User: The target is a nucleotidyltransferase domain protein from the Terrabacteria group.

Target sequence: MNPSLDLAALRAMLEDFFAGLPVQVYLFGSAARGALRRGSDLDVGVLPQAPLPVGLLSQLRERLEESNLLFRVDLVDLSQAPPELVQRVQTEGVRWIG

Starting antibody Fv: VH: QVQLQESGPGLVKPSETLSLTCTVSGFSVSDYAWHWVRQAPGKGLEWLGVILDDGETTYNTPFTSRLTISVDTSKNQFSLKLSSVTAADTAVYYCAREEFLILDHWGQGTLVTVSS VL: EIVLTQSPDFQSVTPKEKVTITCRASQSVFFAVHWYQQKPDQSPKLLIKHADTLNSGIPSRFSGSGSGTDFTLTINSLEAEDAATYYCQQDFDDPFTFGQGTKLEIK

Co-folded model of the target and the binder:
Amino acid sequence: MNPSLDLAALRAMLEDFFAGLPVQVYLFGSAARGALRRGSDLDVGVLPQAPLPVGLLSQLRERLEESNLLFRVDLVDLSQAPPELVQRVQTEGVRWIG
Amino acid sequence: QVQLQESGPGLVKPSETLSLTCTVSGFSVSDYAWHWVRQAPGKGLEWLGVILDDGETTYNTPFTSRLTISVDTSKNQFSLKLSSVTAADTAVYYCAREEFLILDHWGQGTLVTVSS
Amino acid sequence: EIVLTQSPDFQSVTPKEKVTITCRASQSVFFAVHWYQQKPDQSPKLLIKHADTLNSGIPSRFSGSGSGTDFTLTINSLEAEDAATYYCQQDFDDPFTFGQGTKLEIK
């Protein structure tokens, strides 16, 4: 099964969830099609451009856990990440939002 | 840095098998999905097929009876065999890496001419 | 099979002008469209991923937009080096398909 449908669903959910909020959202890491189909984690980075409401990312994690995606989403708060990781995500990742 | 290099005979006779190899450096061939794409002279790009990291293959419909894509992990290579070729199979053949369903790295291409 | 139809097939353009190339999919592919540039005797080069994300190292005069069935590649202030053939490609469903290409030439 090609995971493109689930990637499309994920992007649509993230766009809805973060609508109107000052964030950048990146897809990053190395994920082969077969690994995603076998339930590997997909790395998604969130980089707030301003403080977000308390508990917002916890709500997103719950929503992702309730989803029917073929893969698991590993949500990373880039505001809390090492600067080296943030730089790599910004240069090598795919920015979906922001 | 990922680098891909196609190799194989530049001339193949009609009815024979076209055989190409893509040598991968910088990463393990086992960690990604790998594609073959071709382009007839003066024409557009045509997707041939993919081999996944678990060895599963998908071929474009016109090629399902003639095309085989395989991996040799010991040489860090993947290969294309296209049987029963005709002049219509004359093209530049490209290998490409897939990451996040994106063909982000391409080989330089190799021209294969099918002629008697 | 998902057919991608590009428009125009060919365009002769003046440097510094804005160029728009469209790609229409025969069914929704959401944002699973990518754009490639191919210069004569070279391999395709990835420009835009997932409809609107500029690939690393690509000049900012290139941009992409669209979702669903209609996609656009835009070149703001065309440079002479942008003379090439441009392809859209979808990865939403197998087989992966390419548009027929749009050739840009400098007037």
């Amino acid at each position: 099964m090609n995971p493109s449908l689930d990637l499309a669903a994920l992007r649509a959910m993230l766009e809805d969830f973060f609508a109107g909020l000052p964030v950048q959202v990146y897809l990053f890491g190395s994920a082969a099609r077969g690994a995603l189909r076998r339930g590997s984690d997909l790395d998604v980075g969130v980089l707030p451009q301003a403080p977000l409401p308390v508990g917002l990312l916890s709500q997103l994690r719950e929503r992702l856990e309730e989803s029917n995606l073929l893969f698991r989403v590993d949500l990373v708060d880039l505001s809390q990440a090492p600067p080296e990781l943030v730089q790599r995500v910004q240069t090598e990742g795919v920015r979906w939002i922001g | 840095q990922v680098q891909l290099q196609e190799s194989g005979p530049g001339l193949v006779k009609p009815s024979e098998t076209l055989s190409l190899t893509c040598t991968v450096s910088g990463f393990s061939v086992s960690d990604y999905a790998w594609h073959w794409v071709r382009q007839a002279p003066g024409k557009g790009l045509e997707w041939l097929g993919v081999i996944l990291d678990d060895g599963e293959t998908t071929y474009n419909t016109p090629f399902t009876s003639r095309l085989t894509i395989s991996v040799d992990t010991s040489k860090n290579q993947f290969s294309l065999k296209l049987s029963s070729v005709t002049a219509a199979d004359t093209a530049v053949y490209y290998c490409a890496r897939e990451e996040f369903l994106i063909l982000d790295h391409w080989g330089q291409g190799t021209l294969v001419t099918v002629s008697s | 099979e998902i057919v991608l139809t590009q428009s125009p097939d060919f365009q002769s353009v003046t440097p510094k002008e804005k160029v728009t190339i469209t790609c229409r999919a025969s069914q929704s592919v959401f944002f699973a469209v990518h754009w490639y540039q191919q210069k004569p005797d070279q391999s395709p080069k990835l420009l835009i991923k997932h409809a609107d994300t500029l690939n690393s190292g690509i000049p900012s005069r290139f941009s992409g937009s669209g979702s669903g069935t209609d996609f656009t590649l835009t070149i703001n202030s065309l440079e002479a080096e942008d003379a090439a053939t441009y392809y859209c490609q979808q990865d939403f469903d197998d087989p992966f398909t390419f548009g027929q290409g749009t050739k840009l030439e400098i007037k």

All structures and binding outcomes here are predictions, with no measurements behind them.

Would F to D at position L:31 hurt the binder's grip? I number each chain sequentially, using H: for heavy, L: for light and no prefix for the target.

Advisor: Yes, it is predicted to weaken binding. L:F31, in CDR-L1, rests against L7, A8, R11 and W96. Aspartate gives no reliable bound model, plausibly because a short, charged side chain suits this largely nonpolar patch poorly. The starting design remains the current lead.

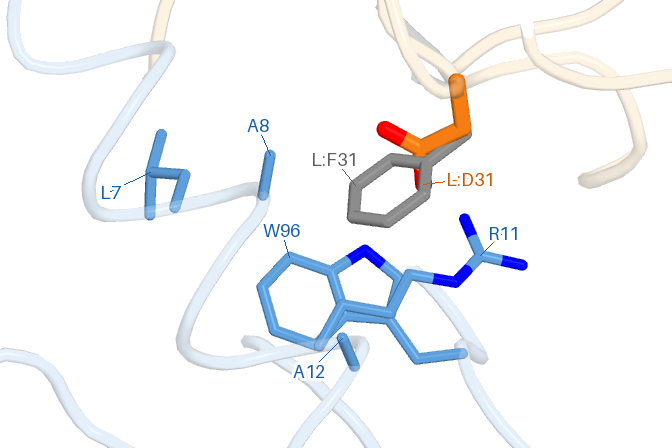
F to D at L:31, overlaid on the earlier pose, with the old side chain gray, the new one orange and target L7, A8, R11 and W96 blue. These views use one predicted model apiece and draw its polar contacts as dashes; the text follows the consensus of the predictions, so the two can differ.

User: Does F to G at position L:31 make the binder stick better?

Advisor: No, predicted binding is worse, and again the complex cannot be modelled with confidence. Glycine removes the ring without adding charge, which suggests that losing the packing is itself costly.

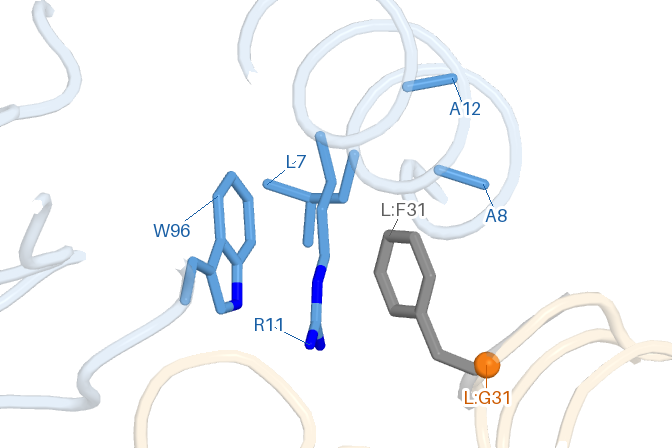
F to G at L:31, overlaid on the earlier pose beside L7, A8, R11 and W96.

User: If we introduce F to L at position H:100, should we expect improvement?

Advisor: Yes, a large improvement is expected. In CDR-H3, H:F100 contacts L27, F28, G29, A31 and L42. Leucine keeps the first three contacts and forms a backbone-to-backbone hydrogen bond with A31. The smaller hydrophobic side chain may let the two main chains pair up. This candidate becomes the current lead.

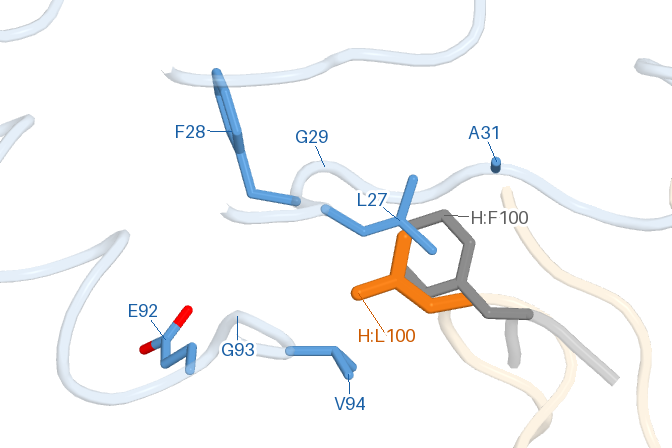
F to L at H:100, with target L27, F28, G29 and A31.

User: Would S to D at position L:56 hurt the grip?

Advisor: Yes, predicted binding weakens sharply. In the current lead, this CDR-L2 serine sits against T91 and hydrogen-bonds to its backbone. Aspartate only grazes T91, while H:Y32 loses its contact with S30 and L:K49 its bond to G93. A carboxylate may be a poor replacement for a neutral hydroxyl here, and serine stays.

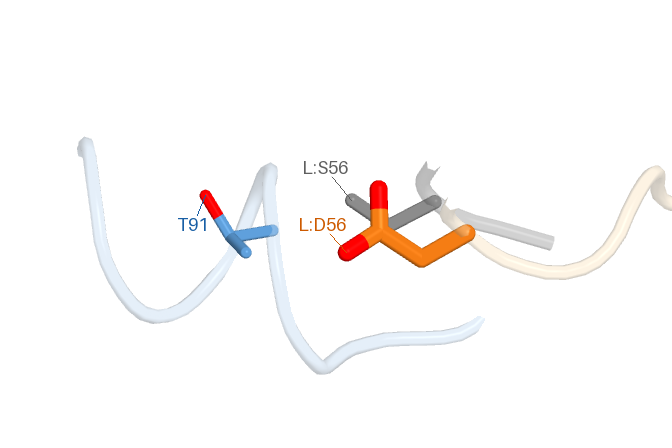
S to D at L:56, beside target T91.

User: Does T to S at position L:53 make it stick better?

Advisor: Yes, modelled binding improves, making this the current lead. At this CDR-L2 site, both residues lie against V94 and R95 and hydrogen-bond to the R95 backbone. Serine keeps the hydroxyl and drops a methyl group, but the contacts do not explain the gain.

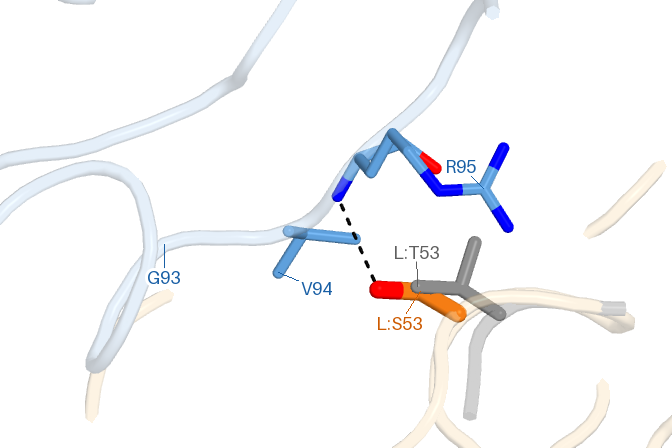
T to S at L:53, with target G93, V94 and R95.

User: With L to E at position H:101, should we expect improvement?

Advisor: No, expect a steep decline. This CDR-H3 leucine nestles against L7 and R33, whereas glutamate merely brushes P3 and L36. L:S53 also stops packing against R95. Despite the nearby arginine, the site seems to need nonpolar surface more than negative charge.

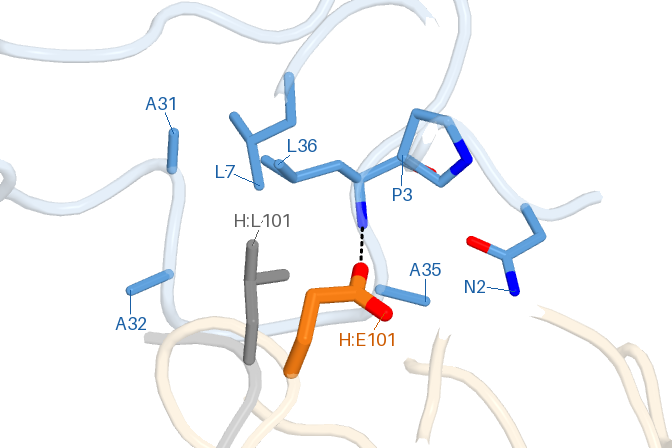
L to E at H:101, with target P3, L7 and L36.

User: Would D to Y at position L:91 hurt the grip?

Advisor: Yes, binding is predicted to be much weaker. L:D91, in CDR-L3, hardly reaches S4. Tyrosine adds backbone hydrogen bonds to N2 and S4, but H:L100 loses F28, and the bonds from L:K49 to G93 and L:H50 to W96 disappear. Accommodating the bulky ring may disturb the wider interface.

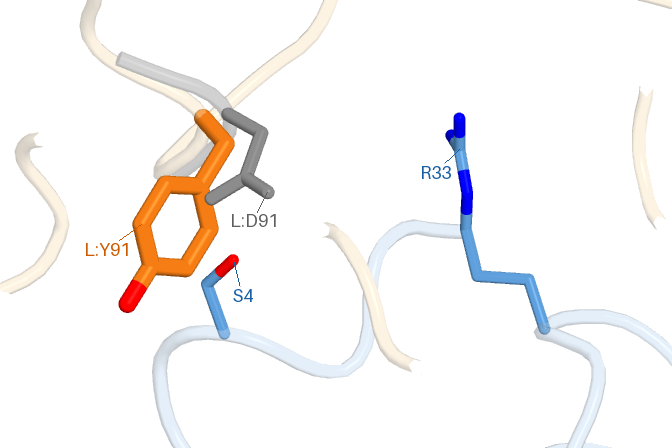
D to Y at L:91, with target S4 and R33.

User: Does F to S at position L:96 make it stick better?

Advisor: No, predicted binding stays roughly where it is. The CDR-L3 ring leans on R33, while serine makes no lasting target contact, and L:S53 loses its packing against R95. These contacts appear dispensable, though the current lead keeps phenylalanine.

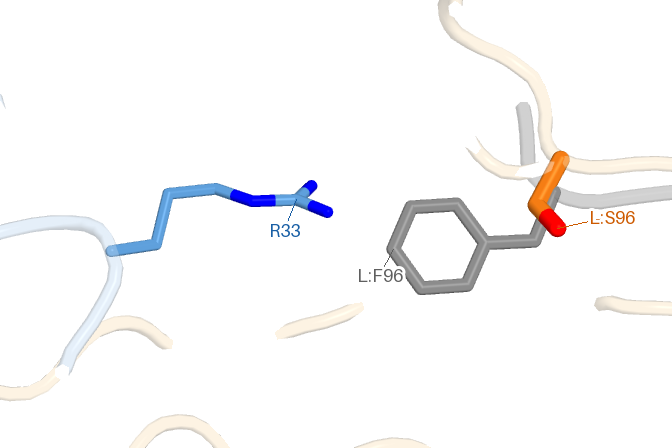
F to S at L:96, beside target R33.

User: If we introduce F to V at position L:31, should the binder improve?

Advisor: No, a large decline is expected. Valine yields no trustworthy bound arrangement, so its contacts are unknown. Hydrophobicity alone seems insufficient: like aspartate and glycine, it probably lacks the ring's reach across L7, A8, R11 and W96.

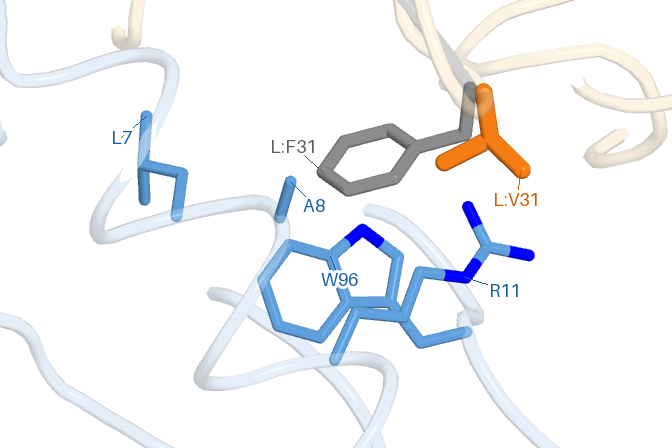
F to V at L:31, overlaid on the earlier pose near L7, A8, R11 and W96.

User: Would D to G at position L:91 hurt the grip?

Advisor: No, it is predicted to improve it. Where aspartate skims S4, glycine makes a backbone hydrogen bond to N2. H:Y32 gains a bond to S30, H:L100 trades packing against F28 for A31, and H:L101 trades R33 for S4, while L:S53 loses its R95 packing. Given the tyrosine result, removing the side chain may give the loops room to settle. This candidate is now the current lead.

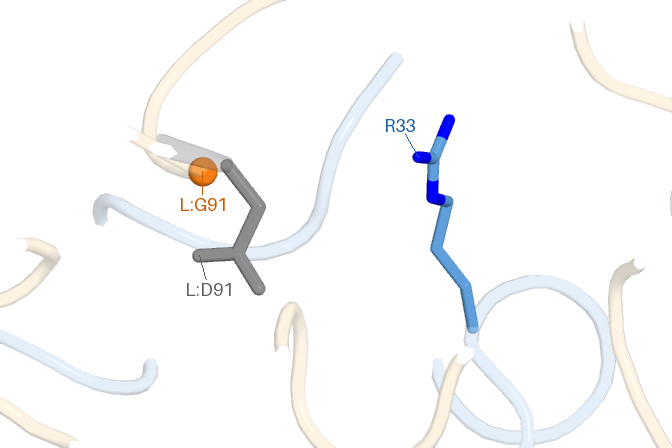
D to G at L:91, with target R33.

User: Does F to P at position L:92 make it stick better?

Advisor: No, computed binding is far worse. L:F92, in CDR-L3, covers S4 and L5 and makes backbone hydrogen bonds to N2 and S4. Proline replaces these with a backbone bond to R33, and other contacts rearrange, including loss of the H:Y32 bond to S30. Proline lacks both the aromatic ring and a backbone NH, and either could matter.

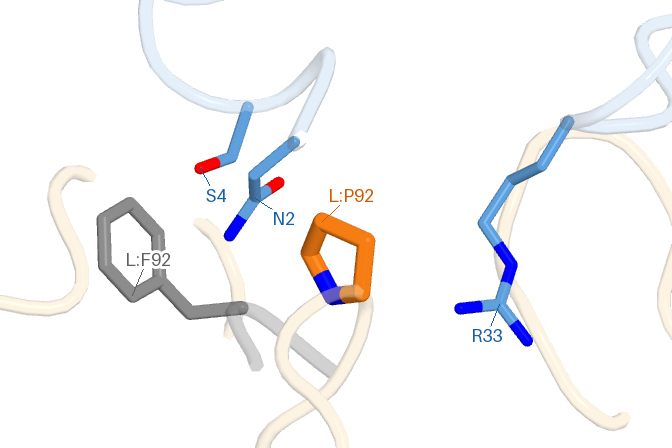
F to P at L:92, with the old binder overlaid on the new pose near N2, S4 and R33.

User: If we introduce D to P at position L:94, should we expect improvement?

Advisor: No, expect a large drop. This CDR-L3 aspartate forms a salt bridge with R33, whereas proline has no stable target contact. H:L100 and L:S56 regain hydrogen bonds to A31 and T91, while H:Y32 loses its bond to S30. The missing charge, perhaps with a stiffer loop, likely outweighs those gains.

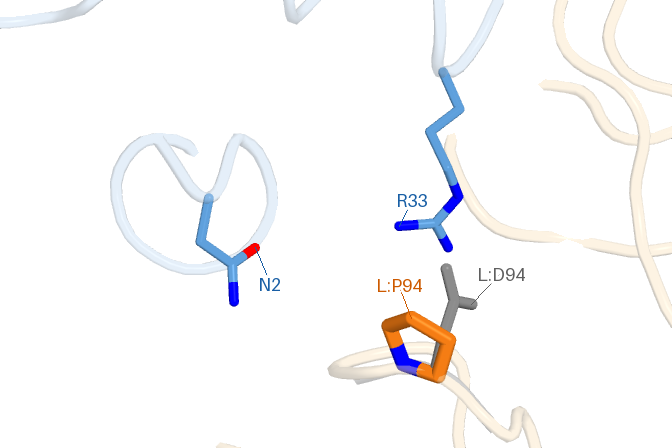
D to P at L:94, with target N2 and R33.

User: Would L to V at position H:52 hurt the grip?

Advisor: No, predicted binding holds steady. Either side chain lies against R33 from CDR-H2. H:D53 gains contacts with A32 and G34, while H:D54 loses its salt bridge to R38 and L:F96 its contact with R33. These shifts may cancel out, and the current lead keeps leucine.

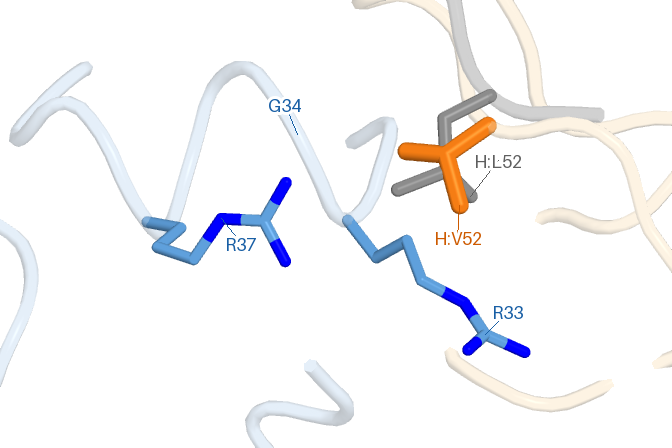
L to V at H:52, with target R33, G34 and R37.

User: Does E to D at position H:98 make it stick better?

Advisor: No, modelled binding is worse. This CDR-H3 glutamate both packs against R33 and forms a salt bridge with it, and aspartate keeps only the bridge. H:L101 also loses L7, although H:D53 picks up A32 and G34. With charge unchanged, glutamate's extra length appears to matter.

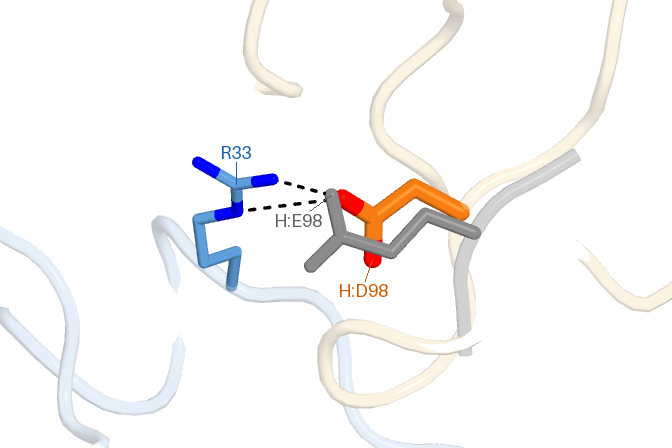
E to D at H:98, beside target R33.

User: With S to T at position L:56, should we expect improvement?

Advisor: No, expect no meaningful change. In the current lead, serine only lightly touches T91. Threonine hydrogen-bonds to that residue's backbone without evident benefit, so serine stays. The site seems to accept either small hydroxyl side chain, unlike aspartate.

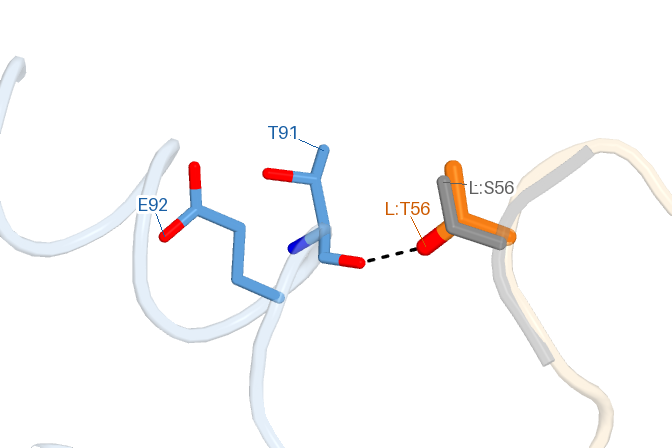
S to T at L:56, with target T91 and E92.

User: Which candidate ranks highest overall, and what does this target want from a binder?

Advisor: The top candidate carries three substitutions: F to L at position H:100, T to S at position L:53 and D to G at position L:91. It is predicted to bind far better than the start, with a confidently modelled interface.

Its sequence: VH: QVQLQESGPGLVKPSETLSLTCTVSGFSVSDYAWHWVRQAPGKGLEWLGVILDDGETTYNTPFTSRLTISVDTSKNQFSLKLSSVTAADTAVYYCAREELLILDHWGQGTLVTVSS VL: EIVLTQSPDFQSVTPKEKVTITCRASQSVFFAVHWYQQKPDQSPKLLIKHADSLNSGIPSRFSGSGSGTDFTLTINSLEAEDAATYYCQQGFDDPFTFGQGTKLEIK

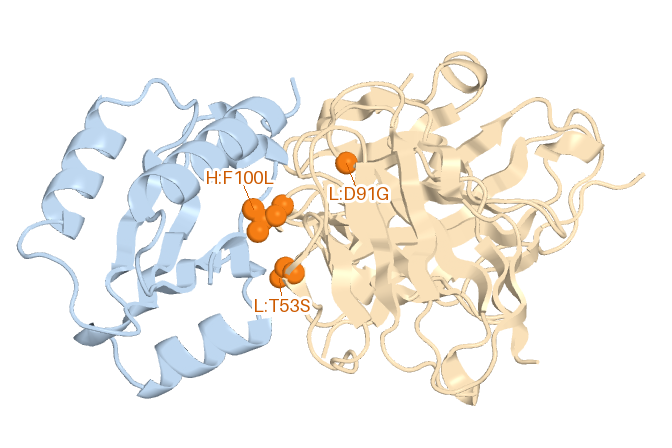
The whole final complex, with the target pale blue, the binder pale orange and side chains that differ from the start as orange spheres.

The predictions favor an aromatic ring at L:31 against L7, A8, R11 and W96, and phenylalanine at L:92 against S4 and L5. They favor leucines at H:100 and H:101 for nonpolar packing, and acids around R33: glutamate at H:98 and aspartate at L:94. Small residues do best at L:91 (glycine) and L:53 (serine). There is latitude for threonine at L:56, valine at H:52 or serine at L:96.

They argue against shrinking L:31, shortening H:98, placing acids at H:101 or L:56, putting a bulky ring at L:91, and introducing proline at L:92 or L:94.